# Reading the interface of a minibinder and a NIPSNAP domain protein

The target is a NIPSNAP domain-containing protein from Tumebacillus.

Target sequence: MAVRGFFEYRIEDGKREDYIQLIAKLRAKRTQAGLENYSVSESIDQKNLVVETFLAPSMEEYRDVEAKLLKDPETVELLQTLDTYIVGGLARKRSGFLPN

Starting binder sequence: NQEINNIVEEVLDLAFQVFEGGEEFASKSAAEQAHIRNKRIKRLKKLLKQLKRQLRILKRIGPGSKEVREDLKLVKGRIAVAKILIRSAKRALQ

Structure prediction before any mutation:
């Protein structure tokens, strides 16, 4: 069953330009690993609120993609940096998975 | 190496809990969320000690074999992931 996933979080003030460059690299990694229709959108009415969206063929395929990415040192380094850009860190990132 | 694989998979399971989050976690009270985060930190600290022990063992053996080189990469990566998860959970508790 195909799934639509999303991540939602707020970027620290002053980190927006750095975030834009970092998320482009992370997008490339996730797309290359198999996530489809990956996009990043900033909220129109809430400052620094970001939503990432993507498609995966199944929850199992999504988890396989993420497991592969966590074995890649460059991806882990990007996640370490992203943790410093998110208000409250990666633990405060919200996520959801919906039937597509 | 089964011991390394077990540790590595447990860190991965914890990473999925943090990254997948979801409505169930978000619907819990602030006190319940803090309790879960503290449990995750405690478990991650134990796993981190185990990973560092495995790293010392692997460095002592040396990177002569393919299996040791692969285990070194895996253990080093999971140490980094565990540290991210601990730091992020501590920040979330503030």
């Amino acid at each position: 069953m195909a799934v639509r996933g999303f991540f939602e979080y707020r970027i620290e003030d002053g980190k927006r330009e750095d975030y834009i460059q970092l998320i482009a690299k992370l997008r490339a990694k996730r797309t290359q690993a198999g996530l489809e229709n990956y996009s990043v959108s900033e909220s129109i009415d809430q400052k620094n609120l970001v939503v990432e969206t993507f498609l995966a063929p199944s929850m199992e395929e999504y988890r396989d993609v993420e497991a592969k990415l966590l074995k890649d040192p460059e991806t882990v380094e990007l996640l370490q940096t992203l943790d410093t850009y998110i208000v409250g860190g990666l633990a405060r990132k919200r996520s959801g998975f919906l039937p597509n | 190496n089964q011991e390394i694989n077990n540790i590595v998979e447990e860190v991965l399971d914890l990473a999925f809990q943090v990254f997948e989050g979801g409505e169930e976690f978000a619907s819990k009270s602030a006190a319940e969320q803090a309790h879960i985060r503290n449990k995750r930190i405690k478990r991650l600290k134990k796993l981190l000690k185990q990973l560092k022990r495995q790293l010392r063992i692997l460095k002592r053996i040396g990177p002569g074999s393919k299996e040791v080189r692969e285990d070194l990469k895996l253990v080093k990566g999971r140490i980094a992931v565990a540290k991210i998860l601990i730091r992020s959970a501590k920040r979330a508790l503030q």

Every structure and every effect on binding described here is computed rather than measured.

## Helix 4 and the binder's periphery

I84, on the binder's helix 4, rests against target Q80. Where does the I84H design land relative to the reference, meaning the best design so far, here the starting binder?

It is predicted to land below it, with no reliable bound arrangement. Histidine is more polar than isoleucine, and its flat ring may fit poorly where an aliphatic side chain sat.

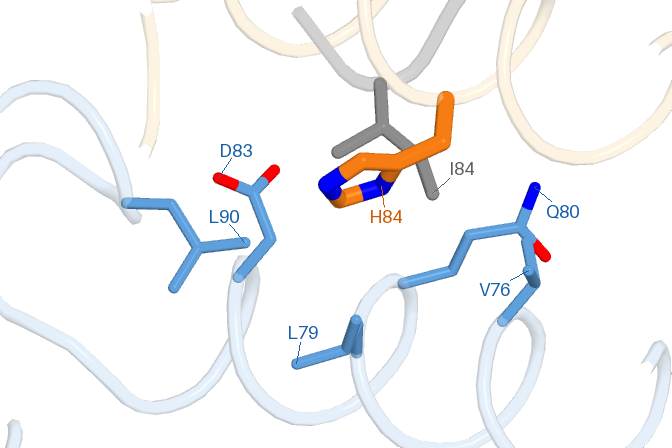
I84H is shown with target V76, L79, Q80, D83 and L90, with the old side chain gray, the new one orange and target residues blue. In every panel, a dashed line is a polar contact in that particular model; the text goes by what most predictions agree on, which may be fewer bonds.

Binder R37, on helix 3, hydrogen-bonds to the backbone of target A91 and lies near the like charge of target R92. Does R37A give the target a stronger partner than the reference?

No, it gives an equivalent one in the prediction, so the reference stays. The design's placement is uncertain, but losing a hydrogen bond and relieving a repulsion could roughly cancel.

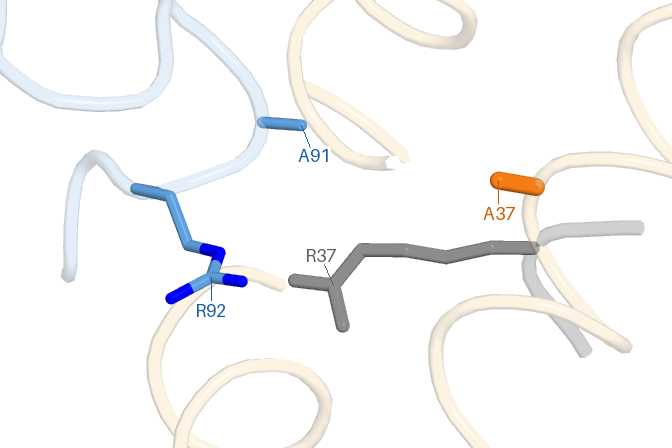
R37A is shown beside target A91 and R92.

Binder E23, on helix 2, makes no lasting contact with the target. Does E23S help, hurt or make no difference?

It is computed to be neutral and is not carried forward. Serine also stays clear of the target, which probably explains why removing the charge matters so little.

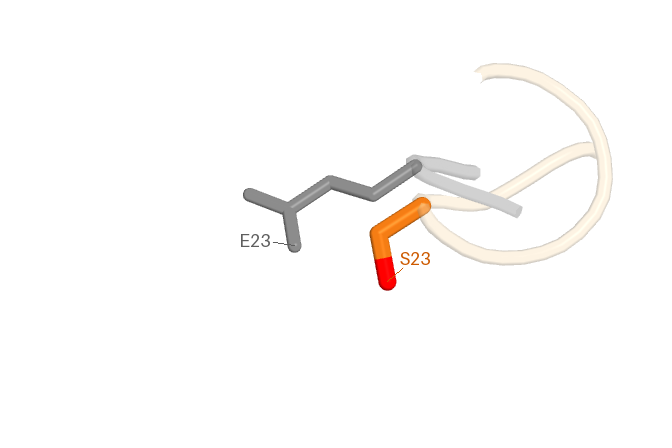
E23S is shown with no target residue close enough to draw.

## Helix 1, its loop and helix 4

Binder A15, on helix 1, grazes target L70. In the following loop, binder E20 forms a salt bridge with target R63, lies against F97 and hydrogen-bonds through its backbone to S95. Is A15R with E20L harmful or helpful?

The pair is harmful, according to the prediction, and no clear pose emerges. Arginine may crowd the space around position 15, and leucine cannot form a salt bridge, but the two effects cannot be separated.

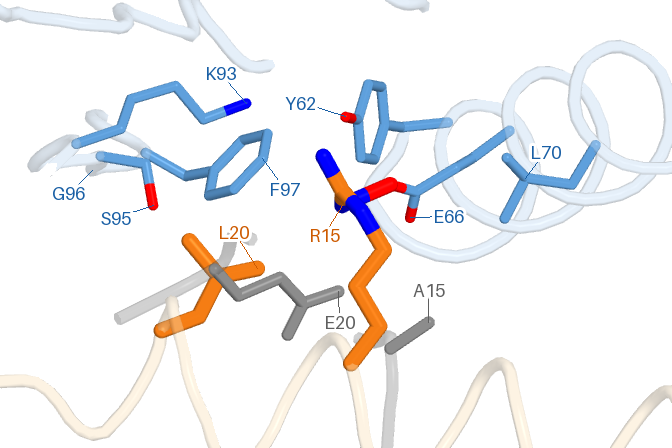
A15R and E20L are shown with target residues including Y62, E66, L70, S95 and F97.

I84Q puts an amide on helix 4 where the binder's isoleucine meets target Q80. Would it be worth keeping?

No, predicted binding declines, and the binder's position is unresolved. Glutamine is flexible where histidine is rigid, yet both fare worse, suggesting that this position prefers a nonpolar side chain.

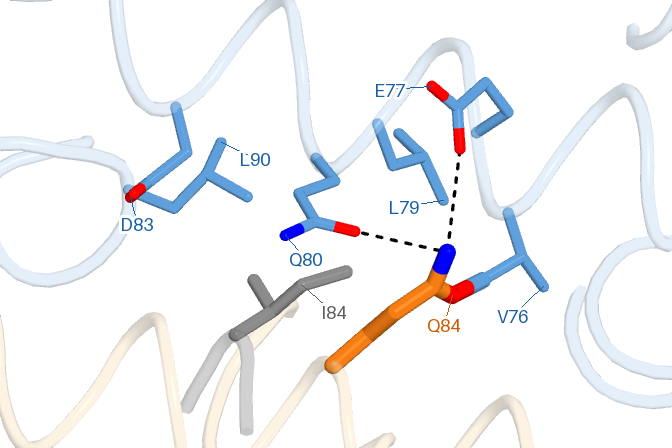
I84Q is shown among target V76, E77, L79, Q80, D83 and L90.

Binder A89, farther along helix 4, only brushes target A91. Where does a design combining A89M with I84Q, at the contact with target Q80, land relative to the reference?

It lands below it in the prediction, without a dependable pose. I84Q is unfavorable alone, so this result says little about the methionine.

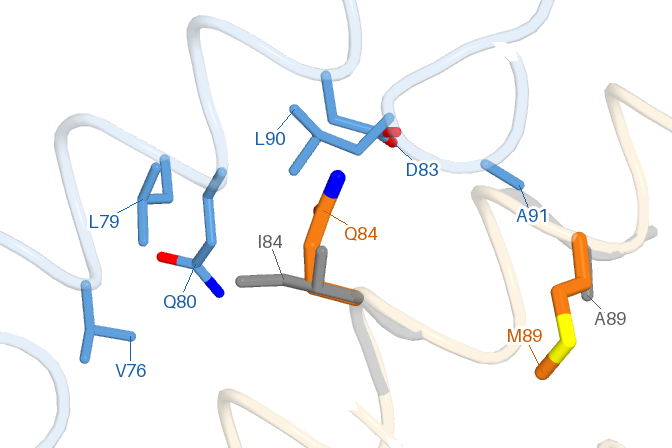
I84Q and A89M, laid onto the earlier design's pose, are shown with target residues including Q80, L90 and A91.

Binder F19, at the end of helix 1, nestles against target L70 and L90 while its backbone bonds to target S95. Does F19T give the target a stronger partner?

No, it is expected to give a weaker one. The new contacts cannot be read with confidence, but threonine is probably too short and polar to cover the leucines as the phenyl ring does.

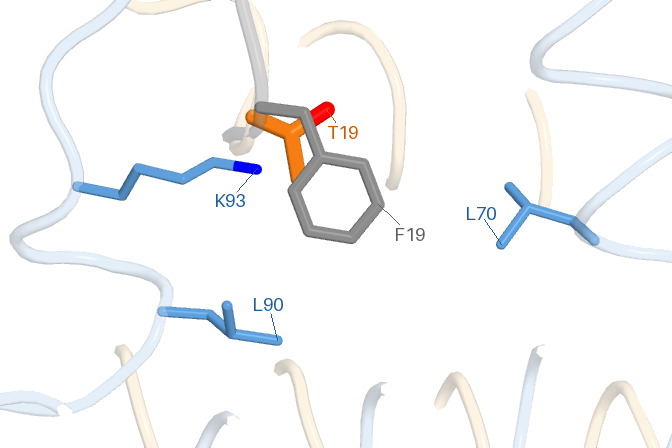
F19T is shown with target L70, L90 and K93.

## The end of helix 4

Binder R91 forms a salt bridge with target D83, hydrogen-bonds to the target backbone at D83 and I86, and leans on G88. Does R91Y help, hurt or make no difference?

It hurts predicted binding and leaves the pose in doubt. Arginine's charged tip can engage a carboxylate and backbone carbonyls at once, a job tyrosine is unlikely to take over.

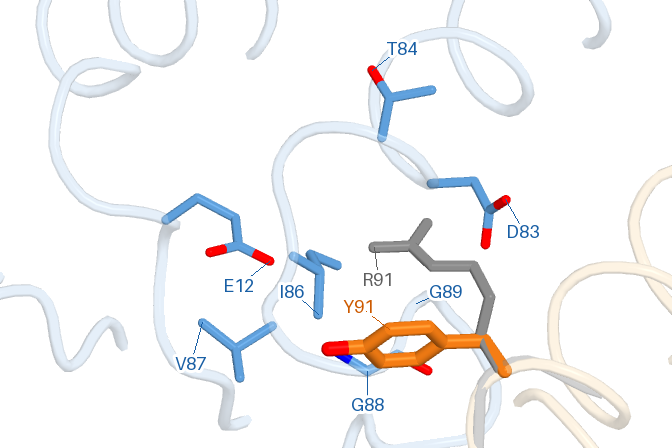
R91Y, laid onto the earlier design's pose, is shown with target residues including E12, D83, I86 and G88.

Binder A92 sits against target R92 and hydrogen-bonds to it through its own backbone. Is A92I harmful or helpful?

It appears harmful in the calculation, which finds no convincing pose. A backbone hydrogen bond needs a close approach, and a bulky, branched isoleucine may hold the chains apart.

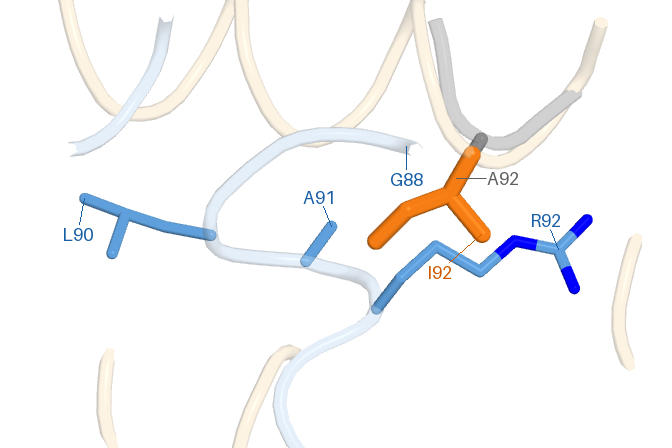
A92I, laid onto the earlier design's pose, is shown with target G88, L90, A91 and R92.

Binder A26, on helix 2, just reaches target R94, much as binder A89 just reaches target A91. Would A26Q with A89Y be worth keeping?

No, computed binding declines, and the arrangement of the complex is uncertain. Either larger side chain might overfill its gap, but neither can be singled out.

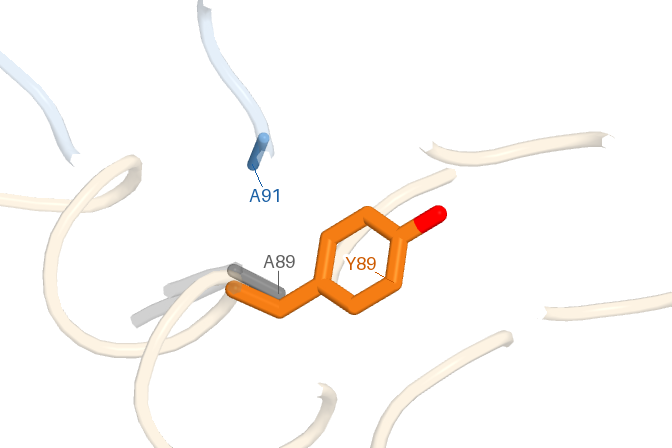
A89Y is shown beside target A91.

Binder R87 forms a salt bridge with target D83 and a hydrogen bond with the backbone of target Q80. Where does R87L land relative to the reference?

It is predicted to fall below it, so the starting binder remains the reference. There is no trustworthy pose to inspect, but leucine's side chain can make neither polar interaction, which is the likely cost.

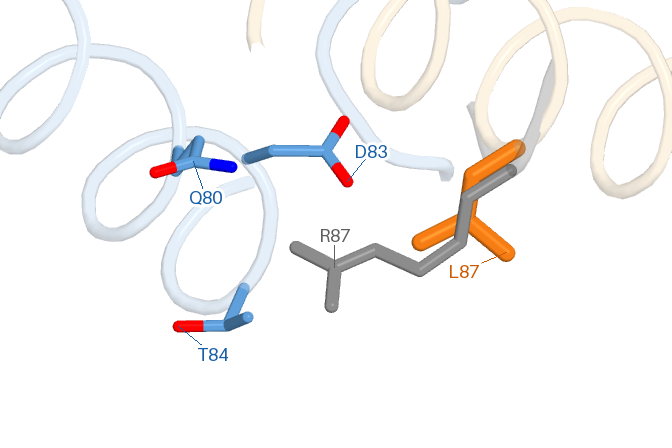
R87L is shown with target Q80, D83 and T84.

## Along the face of helix 4

Binder R78 makes only glancing contact with target L70 and K71. Does R78F give the target a stronger partner than the reference?

Yes, it is predicted to give a far stronger one, and this design becomes the reference. F78 packs against both residues. Elsewhere, binder L12 reaches target L70, binder E20 meets target Y62, and the backbone of binder G22 bonds to target S95, while binder F16 leaves target E66.

The ring plausibly covers the target's leucine and the hydrocarbon stem of its lysine, without bringing a positive charge near that lysine's tip.

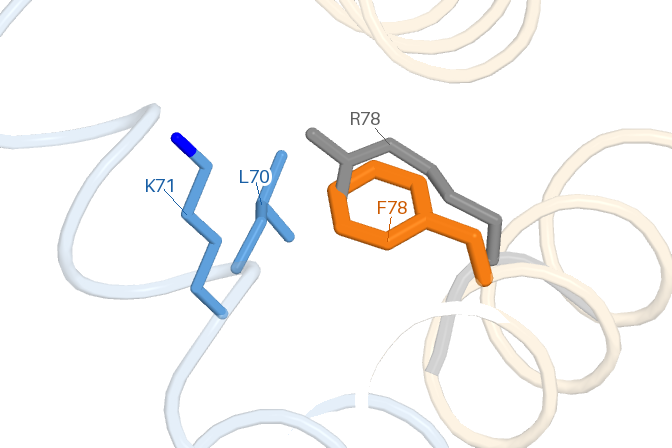
R78F is shown with target L70 and K71.

With F78 in place, binder R91 forms salt bridges with target E12 and D83, bonds to the target backbone at D83 and I86, and touches G88. Does R91V help, hurt or make no difference?

It hurts in the prediction, so arginine stays. V91 rests on target R92, and the binder shifts. Binder E9 gains a salt bridge with target K71, but binder V18 and F19 lose target A91 and L90, respectively. Together with R91Y, this suggests that the arginine's polar network anchors the helix end.

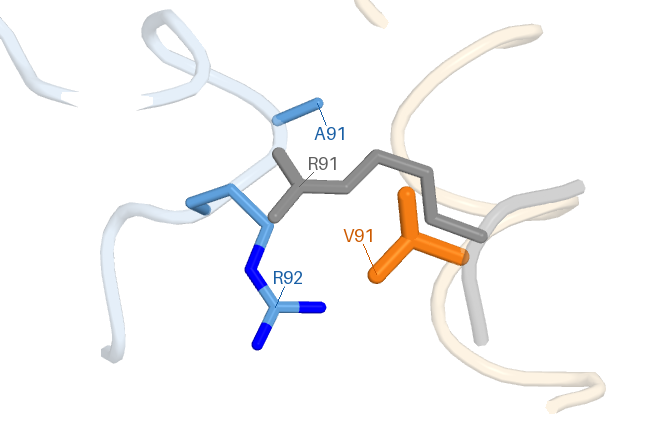
R91V is shown with target A91 and R92, with the old binder laid onto the new pose.

Binder A80 lies at the rim of the interface, skimming target V76. Is A80N harmful or helpful?

It is neither, as far as the prediction shows, and is not kept. Asparagine also only skims V76. Binder A92 gains contact with target A91 while binder L74 loses target K71. Position 80 is probably too peripheral for this substitution to matter.

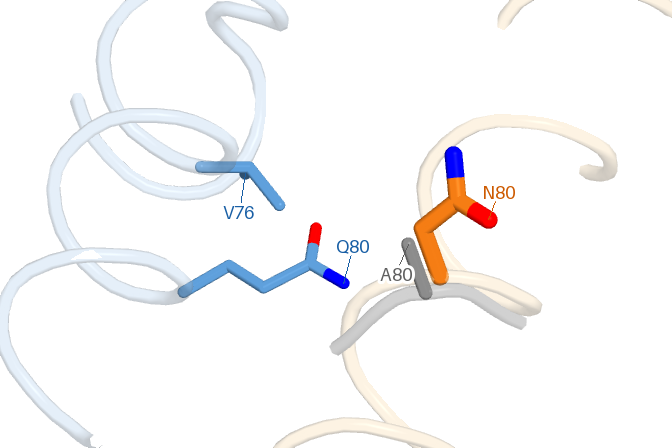
A80N is shown with target V76 and Q80.

## Helix 1 and its neighbors

Binder A15 lightly touches target L70, and binder E23 now lightly touches target S95. Would A15D with E23N be worth keeping?

No, predicted binding declines sharply. D15 only grazes target K93 and S95, and N23 has no stable contact. The binder moves: its L12 leaves target A67 and L70 for R63, and its V18 loses target A91.

The earlier neutral result for E23S casts suspicion on A15D, which may put a charge beside a hydrophobic patch. That would also fit the design containing A15R, although no design changes position 15 alone.

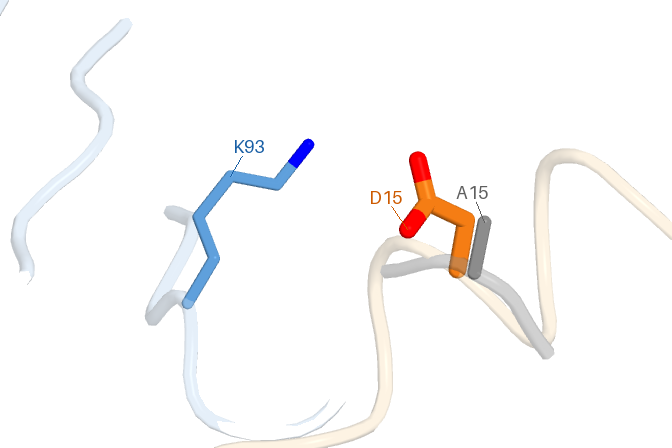
A15D is shown with target K93, with the old binder laid onto the new pose.

Binder L12 lies against target A67 and L70, while binder R37 bonds to the backbone of target A91, near target R92. Where does L12M with R37E land relative to the reference?

It is computed to land far below it. In a shifted pose, M12 touches target A67 and K71, and E37 finds no steady partner despite its negative charge. Binder V18, F19 and G22 lose their respective contacts with target A91, L90 and S95.

Since R37A was tolerated, the lost arginine hydrogen bond seems an incomplete explanation. Methionine's different shape, the new charge or both may be responsible.

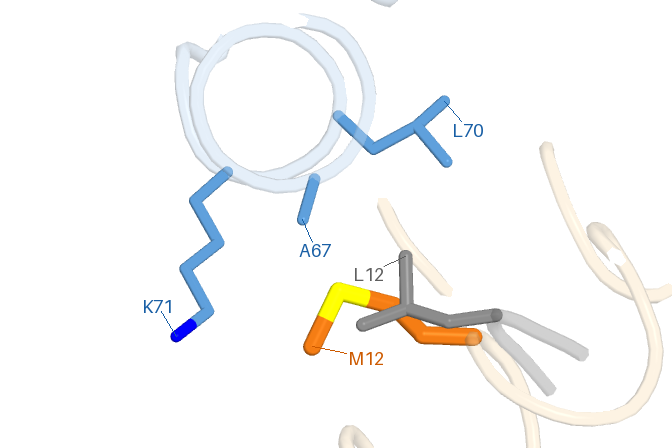
L12M is shown with target A67, L70 and K71.

## The loop and the helix 4 packing surface

In the reference, binder E20 lies against target Y62 and F97, forms a salt bridge with R63 and bonds through its backbone to S95. Does E20N give the target a stronger partner?

Yes, the modelled partner is stronger, and E20N joins R78F in the reference. N20 keeps the aromatic contacts and hydrogen-bonds to target Y62 and E66. Binder D13 now pairs with target R63, and binder F16 gains target M59 and Y62, though binder L74 loses target K71.

A neutral amide probably suits the neighborhood of acidic E66 better than another carboxylate. It also offers hydrogen bonds that the leucine tried earlier cannot.

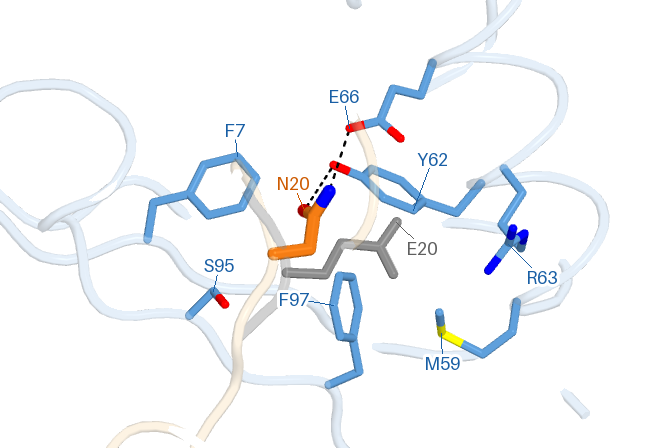
E20N is shown with target residues including Y62, R63, E66, S95 and F97.

On helix 4, binder I84 still rests on target Q80, and binder A89 scarcely reaches target A91. Does I84L with A89L help, hurt or make no difference?

It helps predicted binding, and both substitutions are carried forward. L84 fits against target L79, Q80, D83 and L90, while L89 covers target A91. Binder A92 gains a hydrogen bond between its backbone and that of target G88, as binder R91 loses its packing there.

Leucine at 84 may fill a partly hydrophobic hollow that suits histidine and glutamine poorly. Position 89 evidently has room for leucine in this setting, but neither substitution can take the credit alone.

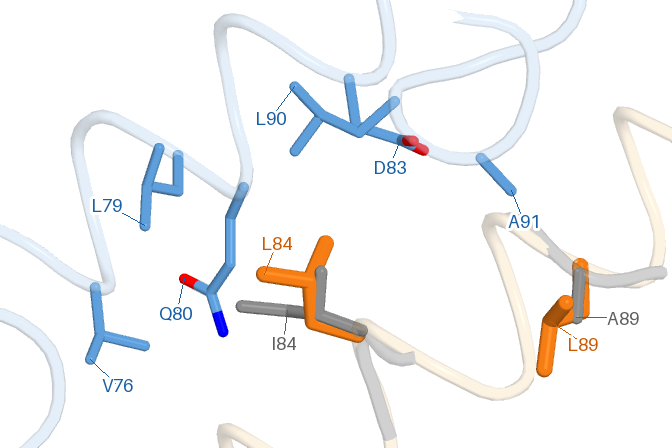
I84L and A89L are shown with target V76, L79, Q80, D83, L90 and A91.

## The whole interface

The best design carries E20N, R78F, I84L and A89L, and is predicted to bind far better than the start, with a confidently modelled interface.

Final binder sequence: NQEINNIVEEVLDLAFQVFNGGEEFASKSAAEQAHIRNKRIKRLKKLLKQLKRQLRILKRIGPGSKEVREDLKLVKGFIAVAKLLIRSLKRALQ

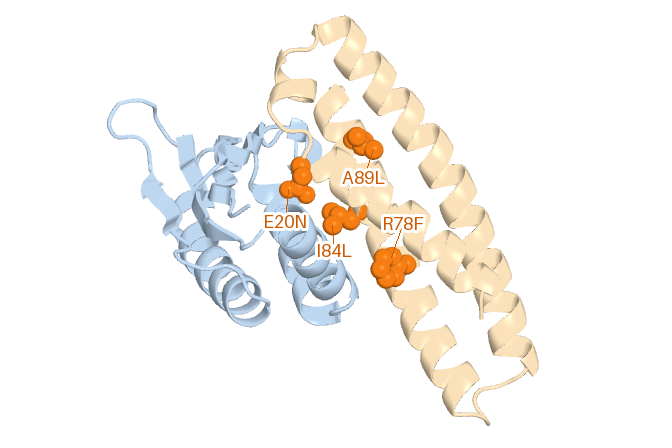
The final complex is shown with the target pale blue, the binder pale orange and the side chains that differ from the start as orange spheres.

The predictions favor a binder that covers the target's L70 and L90 with nonpolar side chains. Phenylalanine at binder position 78 gives the clearest gain, and phenylalanine at 19 is preferred to threonine. Leucines at 84 and 89 are favored as a pair, with binder L12, F16, V18 and V81 completing the packed surface.

Around that surface, they favor specific polar partners: asparagine at binder position 20 for target Y62 and E66, and arginine at 91 for target E12, D83 and the nearby backbone. Binder D13 pairs with target R63, binder S88 bonds to target D83, and the backbones of binder G21 and G22 hold target S95. Arginine at 87 is preferred to leucine in the starting binder, although it is not among the final contacts.

The predictions argue against polar residues at binder position 84, against replacing its R91 and against bulk at its position 92. With less certainty, because the substitutions came in pairs, they also discourage charge at 15, L12M with R37E, and A26Q with A89Y. The single substitutions at peripheral positions 23 and 80 offer no predicted gain.